Nanobody design review: a Malvaceae TF-B3 domain-containing protein

The target, a TF-B3 domain-containing protein or one domain of it: MENSGARNKKIKAEHDDINDPWCIKKKLCQSDISGGLSRLLLGSDCVESHILPFWNDDQIAKIKEGLPVTVLDCNTMTEHEMVFKKWNNGANVLMKNWVNDFVKRRELKLGDEIGLFWDNHCSIFKFAVLDQAAS

The starting nanobody: QVQLVESGGGLVQPGGSLRLSCAASGFTFSDYTMNWYRQVPGQGLEWVTSIYIRGGASYADSVKGRFTVSRDNPKSTVSLQMNSLKPEDTGVYYCMALSVGPLFPLHWGQGTQVTVSS

Backbone model:
């Protein structure tokens, strides 16, 4: 039984979250706004460095089929249920309800900058709009 | 020492106007998204508006067209102009600062009371 390895991952995750919570910063592209897939595409380097190291074996086992996650909108202080999935081509996405719960609800537009991070202490993603696109 | 101080609340009749202000100190104001919330009697905390680092803003549906948020980065102040006030706008209004930079915490003010009553 090697729970010490899992504890080390959690300690690192909490420390990283405290120092720079918006480890994923993204200017939304057209496919994030109007795509029929209803998904937010996440950069693989950010996911591999700032999300996956903090997930346990059960969570990692589910990402191919879809891992249910809660996302807190830190501007509106509302929680939204979504799915984290790693597609066969290697792409990492947050999906299910992305268009309805974020794009439409927050009136997100091409070029808006959002922040996202995994808060391992709370076991949720945290989301915010960091800046609106210049008009 | 981070501080957020709300002011400008008071008693006003329905249809009236108020301008709330939130003065900030102790952090680099221009690196923060600023937010207004209200605590309505008998209900939980309700998001009112957010203003982003370059001045864009988002509003709750209940206040769109009546409220306008603005920021003055040189003065480290966010303001909320509230027009066409209704009794349901009564509550304690809080400002909150959310960092877009490398440091996280949320900073909250102490609140200012707004009462809309005839």
């Amino acid at each position: 039984m090697e729970n010490s390895g899992a504890r080390n991952k959690k300690i690192k995750a909490e420390h990283d979250d405290i120092n720079d919570p918006w480890c994923i910063k993204k200017k939304l592209c057209q496919s994030d706004i109007s795509g029929g897939l209803s998904r937010l595409l996440l950069g693989s380097d950010c996911v591999e460095s700032h999300i996956l190291p903090f997930w346990n074996d059960d969570q990692i086992a589910k990402i191919k089929e879809g891992l249910p996650v809660t996302v807190l909108d830190c501007n509106t202080m509302t929680e939204h249920e979504m799915v984290f999935k790693k597609w066969n081509n290697g792409a990492n996405v947050l999906m299910k309800n992305w268009v309805n719960d974020f794009v439409k609800r927050r009136e997100l537009k091409l070029g808006d900058e959002i922040g996202l991070f995994w808060d391992n202490h709370c076991s949720i993603f945290k989301f915010a709009v960091l800046d609106q696109a210049a008009s | 020492q981070v501080q957020l101080v709300e002011s400008g609340g008071g008693l006003v009749q329905p249809g009236g106007s108020l301008r709330l202000s939130c003065a900030a100190s102790g952090f680099t104001f221009s690196d923060y998204t600023m937010n207004w919330y209200r605590q309505v009697p008998g209900q939980g905390l309700e998001w009112v508006t957010s203003i982003y680092i370059r001045g864009g803003a988002s509003y709750a549906d209940s206040v769109k067209g009546r409220f306008t948020v603005s920021r003055d980065n040189p003065k480290s102040t966010v303001s909320l102009q509230m027009n066409s006030l209704k009794p349901e706008d009564t509550g304690v209004y809080y400002c909150m600062a959310l960092s877009v930079g490398p440091l996280f915490p949320l900073h909250w003010g102490q609140g200012t009371q707004v009462t809309v009553s005839s």

The site spans strands, loops and a helix of the target. The nanobody's CDR2 lies against target Val129, Asp131, Gln132 and the helical Arg106, while CDR3 reaches target Asp20 to Trp22, Lys25, Cys74 and Leu130. From the framework, Tyr37 and Trp47 meet target Asn75 to Met77, and Lys64 forms a salt bridge with target Glu107.

All structures and outcomes here are computed, not measured, with each effect resting on how a model rates the predicted interface. Numbering is sequential along each chain and follows no antibody scheme. Every swap is in the binder, and each mutant is compared with its parent, the best design so far.

1. The swap p.Asn35Leu replaces a CDR1 asparagine that only grazes target Asn75. With it, the binder's predicted hold on the target loosens sharply. The model finds no reliable pose, and the parent stays. So slight a contact hardly explains the loss, though the polar amide may help support the nanobody's own binding face.

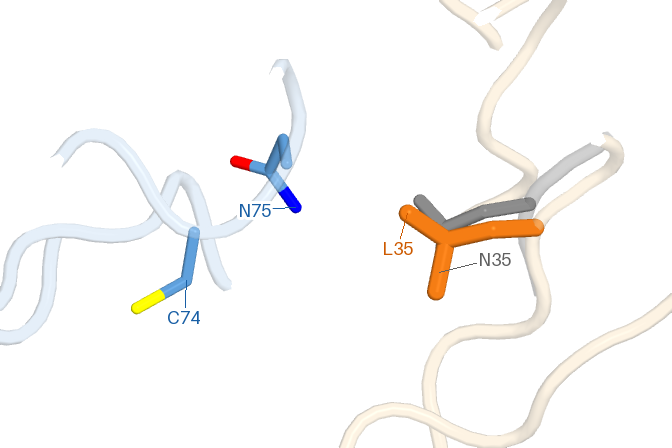
The p.Asn35Leu swap beside target Cys74 and Asn75, with the old side chain gray, the new one orange and target residues blue. Only one of the repeated predictions is pictured each time, with dashes for its possible hydrogen bonds; the discussion ignores those that don't recur across predictions.

2. This mutant pairs p.Tyr52Phe in CDR2 with p.Val100Lys in CDR3. Tyr52 hydrogen-bonds to target Arg106 and rests against Val129, Asp131 and Gln132; Val100 contacts target Leu130 and bonds through its backbone to Lys25. With both installed, the nanobody is predicted to prove a far inferior binder, and neither is kept. No dependable pose emerges. Losing the hydroxyl could break the bond to Arg106, and a charge may sit badly beside Leu130, but the effects cannot be separated.

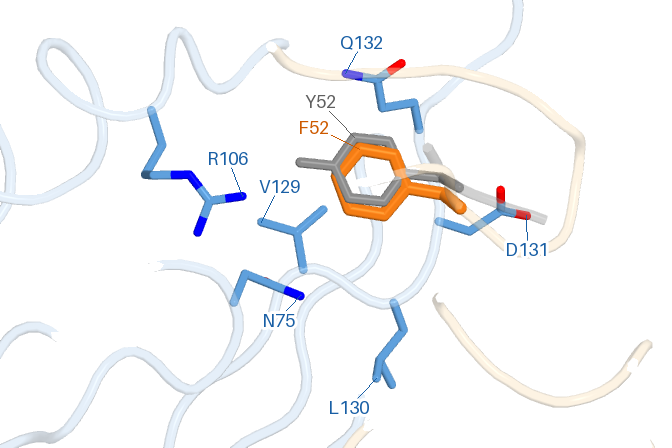
The p.Tyr52Phe swap among target Arg106, Val129, Asp131 and Gln132.

3. Here p.Arg54Tyr accompanies p.Phe104Tyr. In CDR2, Arg54 lies against target Asp131, forms a salt bridge with it and hydrogen-bonds to the Gln132 backbone; in CDR3, Phe104 rests on target Pro21. This form of the binder is modelled to grip the target much less tightly. It cannot be placed with confidence, and the parent stands. The lost charge pair is a plausible cause, although the hydroxyl added at 104 may contribute.

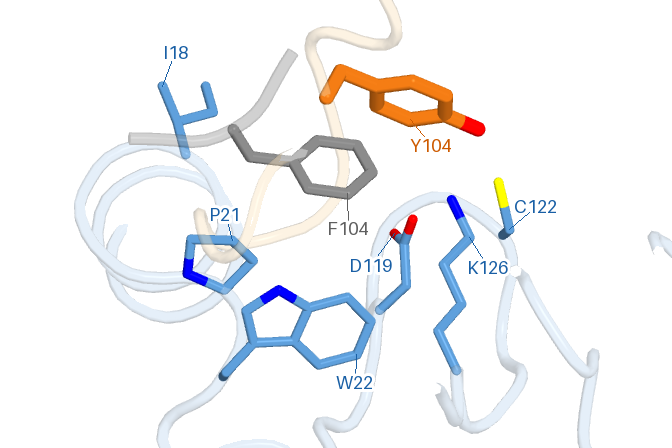
The p.Phe104Tyr swap, with the mutant laid onto the parent's pose, near target Pro21, Trp22 and Lys126.

4. The swap p.Tyr52Gly removes the side chain that bonds to target Arg106 and covers Val129, Asp131 and Gln132. Given this swap, the model expects greatly diminished binding. It settles on no trustworthy pose, and Tyr52 stays. Glycine offers neither ring nor hydroxyl, so it probably leaves a gap at the interface while making CDR2 more flexible.

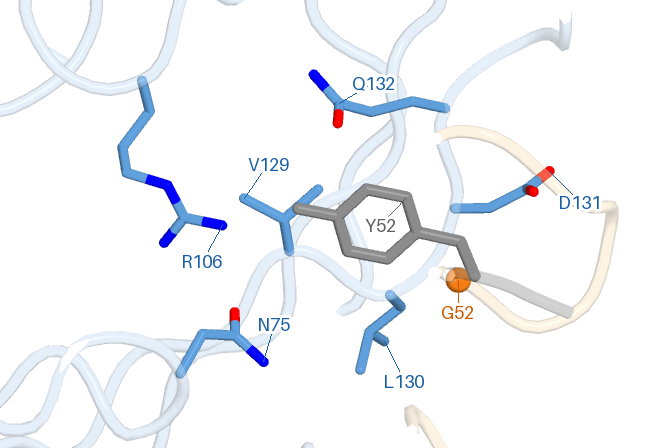
The p.Tyr52Gly swap with target Arg106, Val129, Asp131 and Gln132.

5. This mutant combines p.Ser50Asn in CDR2 and p.Leu103Val in CDR3. Ser50 brushes target Asn75, and Leu103 brushes target Asn19 and Pro21. The variant loses a great deal of predicted affinity and is set aside. Asn50 lightly touches target Asn75 and Arg106, while Val103 has no stable contact. These small changes do not explain the drop, though position 50 may lack room for a larger residue.

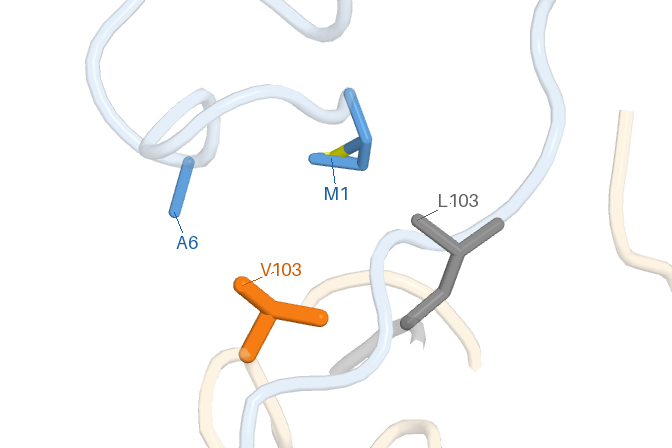
The p.Leu103Val swap, with the parent laid onto the mutant's pose, near target Met1 and Ala6.

6. The swap p.Arg54Leu replaces the arginine that pairs with target Asp131 and bonds to the Gln132 backbone. With it, the computed hold on the target loosens markedly. There is no credible pose, and the parent remains. Leucine can supply neither a positive charge nor side-chain hydrogen bonds, which suggests that this acidic spot needs a complementary partner.

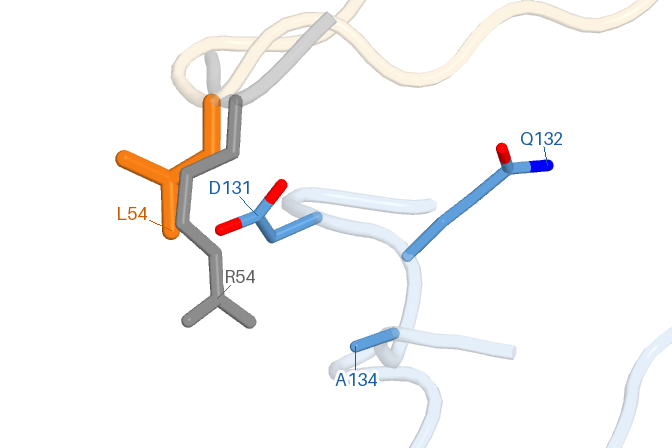
The p.Arg54Leu swap beside target Asp131, Gln132 and Ala134.

7. The swap p.Leu103Glu puts an acid where leucine skims target Asn19 and Pro21. With it installed, the nanobody is predicted to be a superior binder, and it becomes the parent. Glu103 makes no lasting target contact, so no direct interaction explains the gain. The position may face solvent, where a carboxylate is more comfortable than a hydrophobic group.

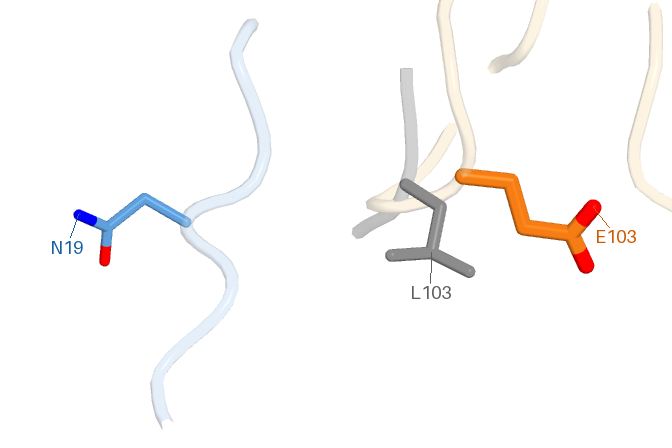
The p.Leu103Glu swap near target Asn19.

8. This mutant carries p.Ser30Thr in CDR1 and p.Pro105Gln in CDR3; neither old residue touches the target consistently. This form is expected to grip the target more tightly, and both swaps join Glu103 in the parent. The new residues also lack steady contacts, but binder Phe104 now additionally nestles against target Cys74, Phe117 and Lys126. Removing the neighbouring proline may free the loop to seat that ring, although neither swap can be credited alone.

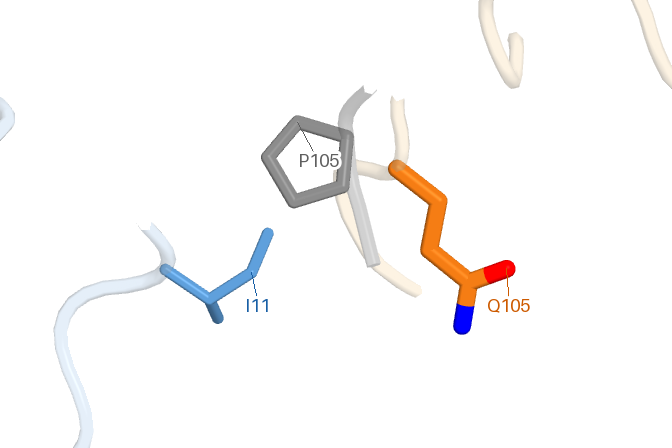
The p.Pro105Gln swap near target Ile11.

9. The swaps p.Gly101Ile and p.Phe104Ile both fall in CDR3. Gly101 grazes target Pro21 and Trp22, while Phe104 sits against both of those, Cys74, Phe117 and Lys126. Given the pair, the model expects severely diminished binding, so the parent stays. Ile101 just reaches target Lys25, Ile104 retains only Trp22 and Phe117, and binder Ser99 loses its backbone hydrogen bond to target Trp22. A branched residue at 101 may distort the loop, and a smaller one at 104 may underfill the patch; either could be responsible.

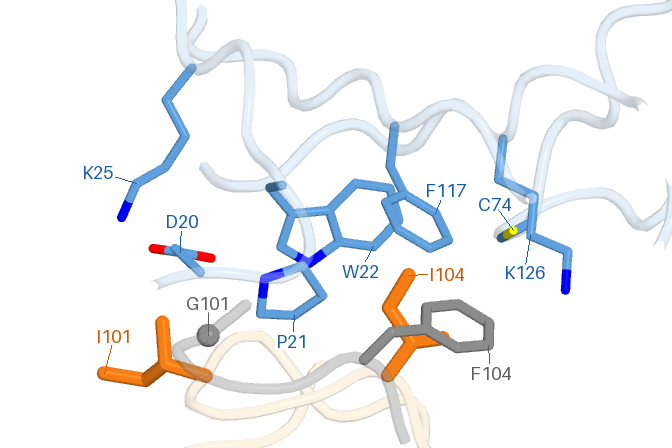
The p.Gly101Ile and p.Phe104Ile swaps among target Pro21, Trp22, Lys25, Cys74, Phe117 and Lys126.

10. The swap p.Leu106Met alters a CDR3 leucine in faint contact with target Met77. The variant roughly keeps its predicted affinity, and the parent is retained. Met106 lies snugly against target Cys74 and Met77. Its flexible chain suits these nonpolar neighbours, but the contact may be too peripheral to matter.

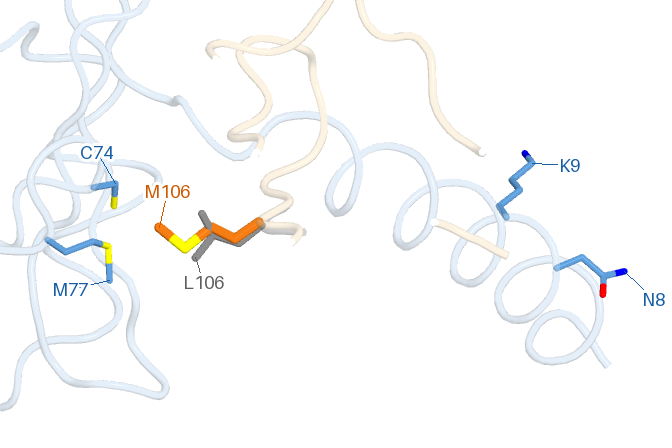
The p.Leu106Met swap with target Asn8, Lys9, Cys74 and Met77.

11. The swap p.Leu98Ile reshapes a CDR3 side chain resting on target Cys74. With it, the modelled hold loosens, and Leu98 stays. Ile98 still meets Cys74, and binder Tyr52 picks up contact with target Asp131, so the contacts leave the loss unexplained. Branching closer to the backbone may fit the base of the loop less well.

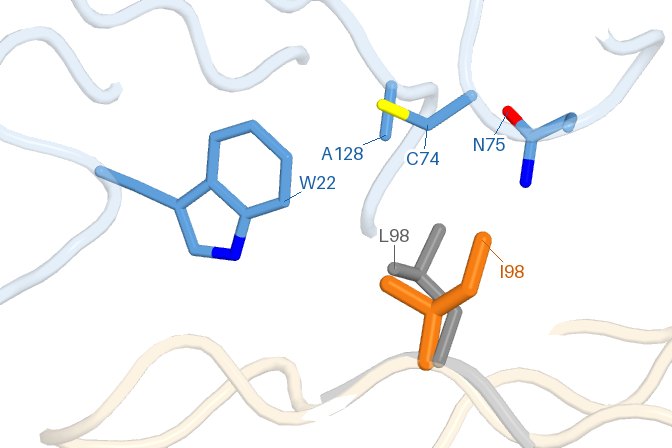
The p.Leu98Ile swap among target Trp22, Cys74, Asn75 and Ala128.

12. This mutant joins p.Pro102His to p.Leu106Trp. In the parent, Pro102 skims target Asn19, Asp20 and Pro21, and Leu106 skims target Met77. With both installed, the nanobody is predicted to be a roughly equivalent binder, and neither is carried forward. His102 keeps the same faint contacts, Trp106 presses on target Leu72, Cys74 and Met77, and binder Trp108 gains contact with Met77. The added packing seems to bring little, unless the swaps offset each other.

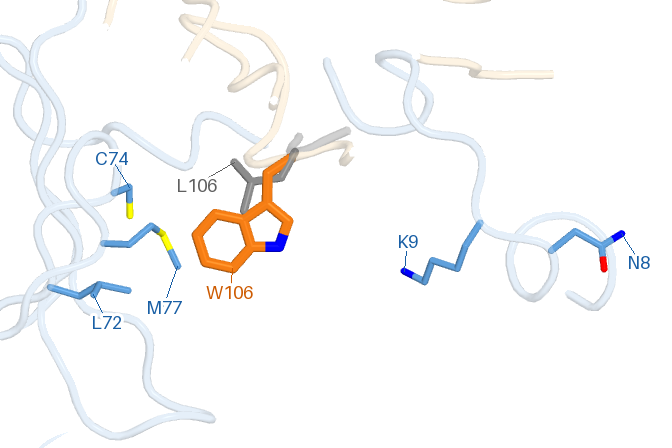
The p.Leu106Trp swap beside target Leu72, Cys74 and Met77.

13. The swap p.Ser50Trp puts an indole where serine lightly touches target Asn75. Given this swap, the model expects much diminished binding. No convincing pose forms, and Ser50 stays. Crowding between CDR2 and the target is the likely reason, which would also fit the earlier mutant containing Asn50.

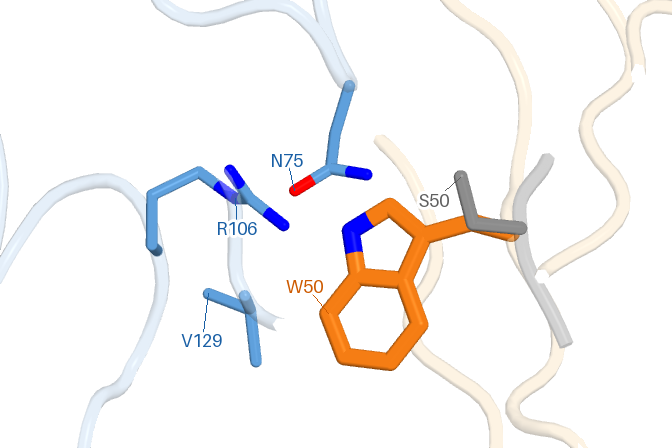
The p.Ser50Trp swap with target Asn75, Arg106 and Val129.

14. The swap p.Leu106Gln brings a polar amide to the position that brushes target Met77. This form is computed to grip the target about as tightly, leaving the parent in place. Gln106 only grazes target Cys74 and Met77. Since polar and nonpolar residues fare alike here, the position probably contributes little.

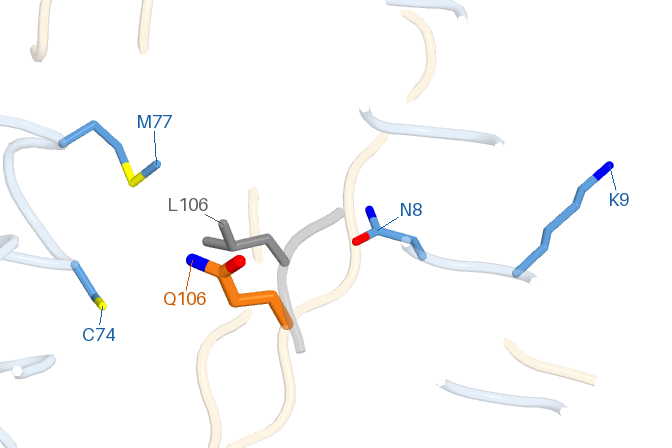
The p.Leu106Gln swap near target Asn8, Lys9, Cys74 and Met77.

15. The swap p.Phe104Trp enlarges the ring lying against target Pro21, Trp22, Cys74, Phe117 and Lys126. The variant loses predicted affinity, and Phe104 stays. Trp104 keeps only Phe117 and Lys126, while binder Tyr52 gains contact with target Asp131. The indole is probably too broad to sit where the phenyl ring does.

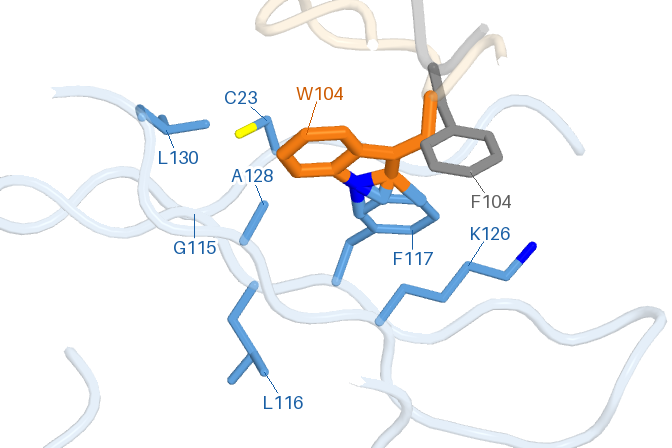
The p.Phe104Trp swap among target Phe117, Lys126, Ala128 and Leu130.

The best design overall is mutant 8, carrying p.Ser30Thr, p.Leu103Glu and p.Pro105Gln. Its interface is modelled with confidence, and it is predicted to bind better than the starting nanobody.

Its sequence: QVQLVESGGGLVQPGGSLRLSCAASGFTFTDYTMNWYRQVPGQGLEWVTSIYIRGGASYADSVKGRFTVSRDNPKSTVSLQMNSLKPEDTGVYYCMALSVGPEFQLHWGQGTQVTVSS

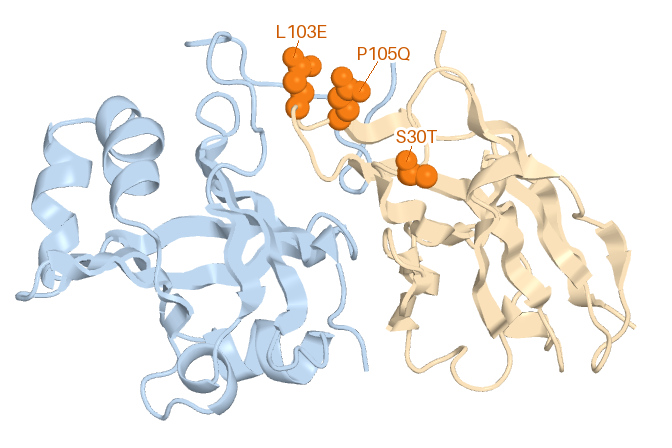
The whole final complex, with the target pale blue, the binder pale orange and side chains that differ from the start as orange spheres.

For this target, the predictions favor a binder anchored through both CDR2 and CDR3. In CDR2 they favor Tyr52, with a ring to cover target Val129 and Gln132 and a hydrogen bond to Arg106, along with positively charged Arg54 opposite target Asp131 and a small residue at 50. In CDR3 they favor Leu98 against target Cys74 and a phenyl ring at 104 in the patch formed by target Pro21, Trp22, Cys74, Phe117 and Lys126. Framework Tyr37, Trp47 and Lys64 also contact the target, as do the backbones of binder Ser99 and Val100, though none is tested alone.

The predicted gains come from residues without steady target contacts, so Glu103 and the Thr30 and Gln105 pair are worth keeping. Binder position 106 accepts varied side chains without clear benefit. The predictions argue against stripping the side chain at 52, neutralizing 54, adding bulk at 50, and placing leucine at 35, isoleucine at 98 or tryptophan at 104. Lysine at 100 and isoleucine at 101 are also suspect, but only on the evidence of paired swaps.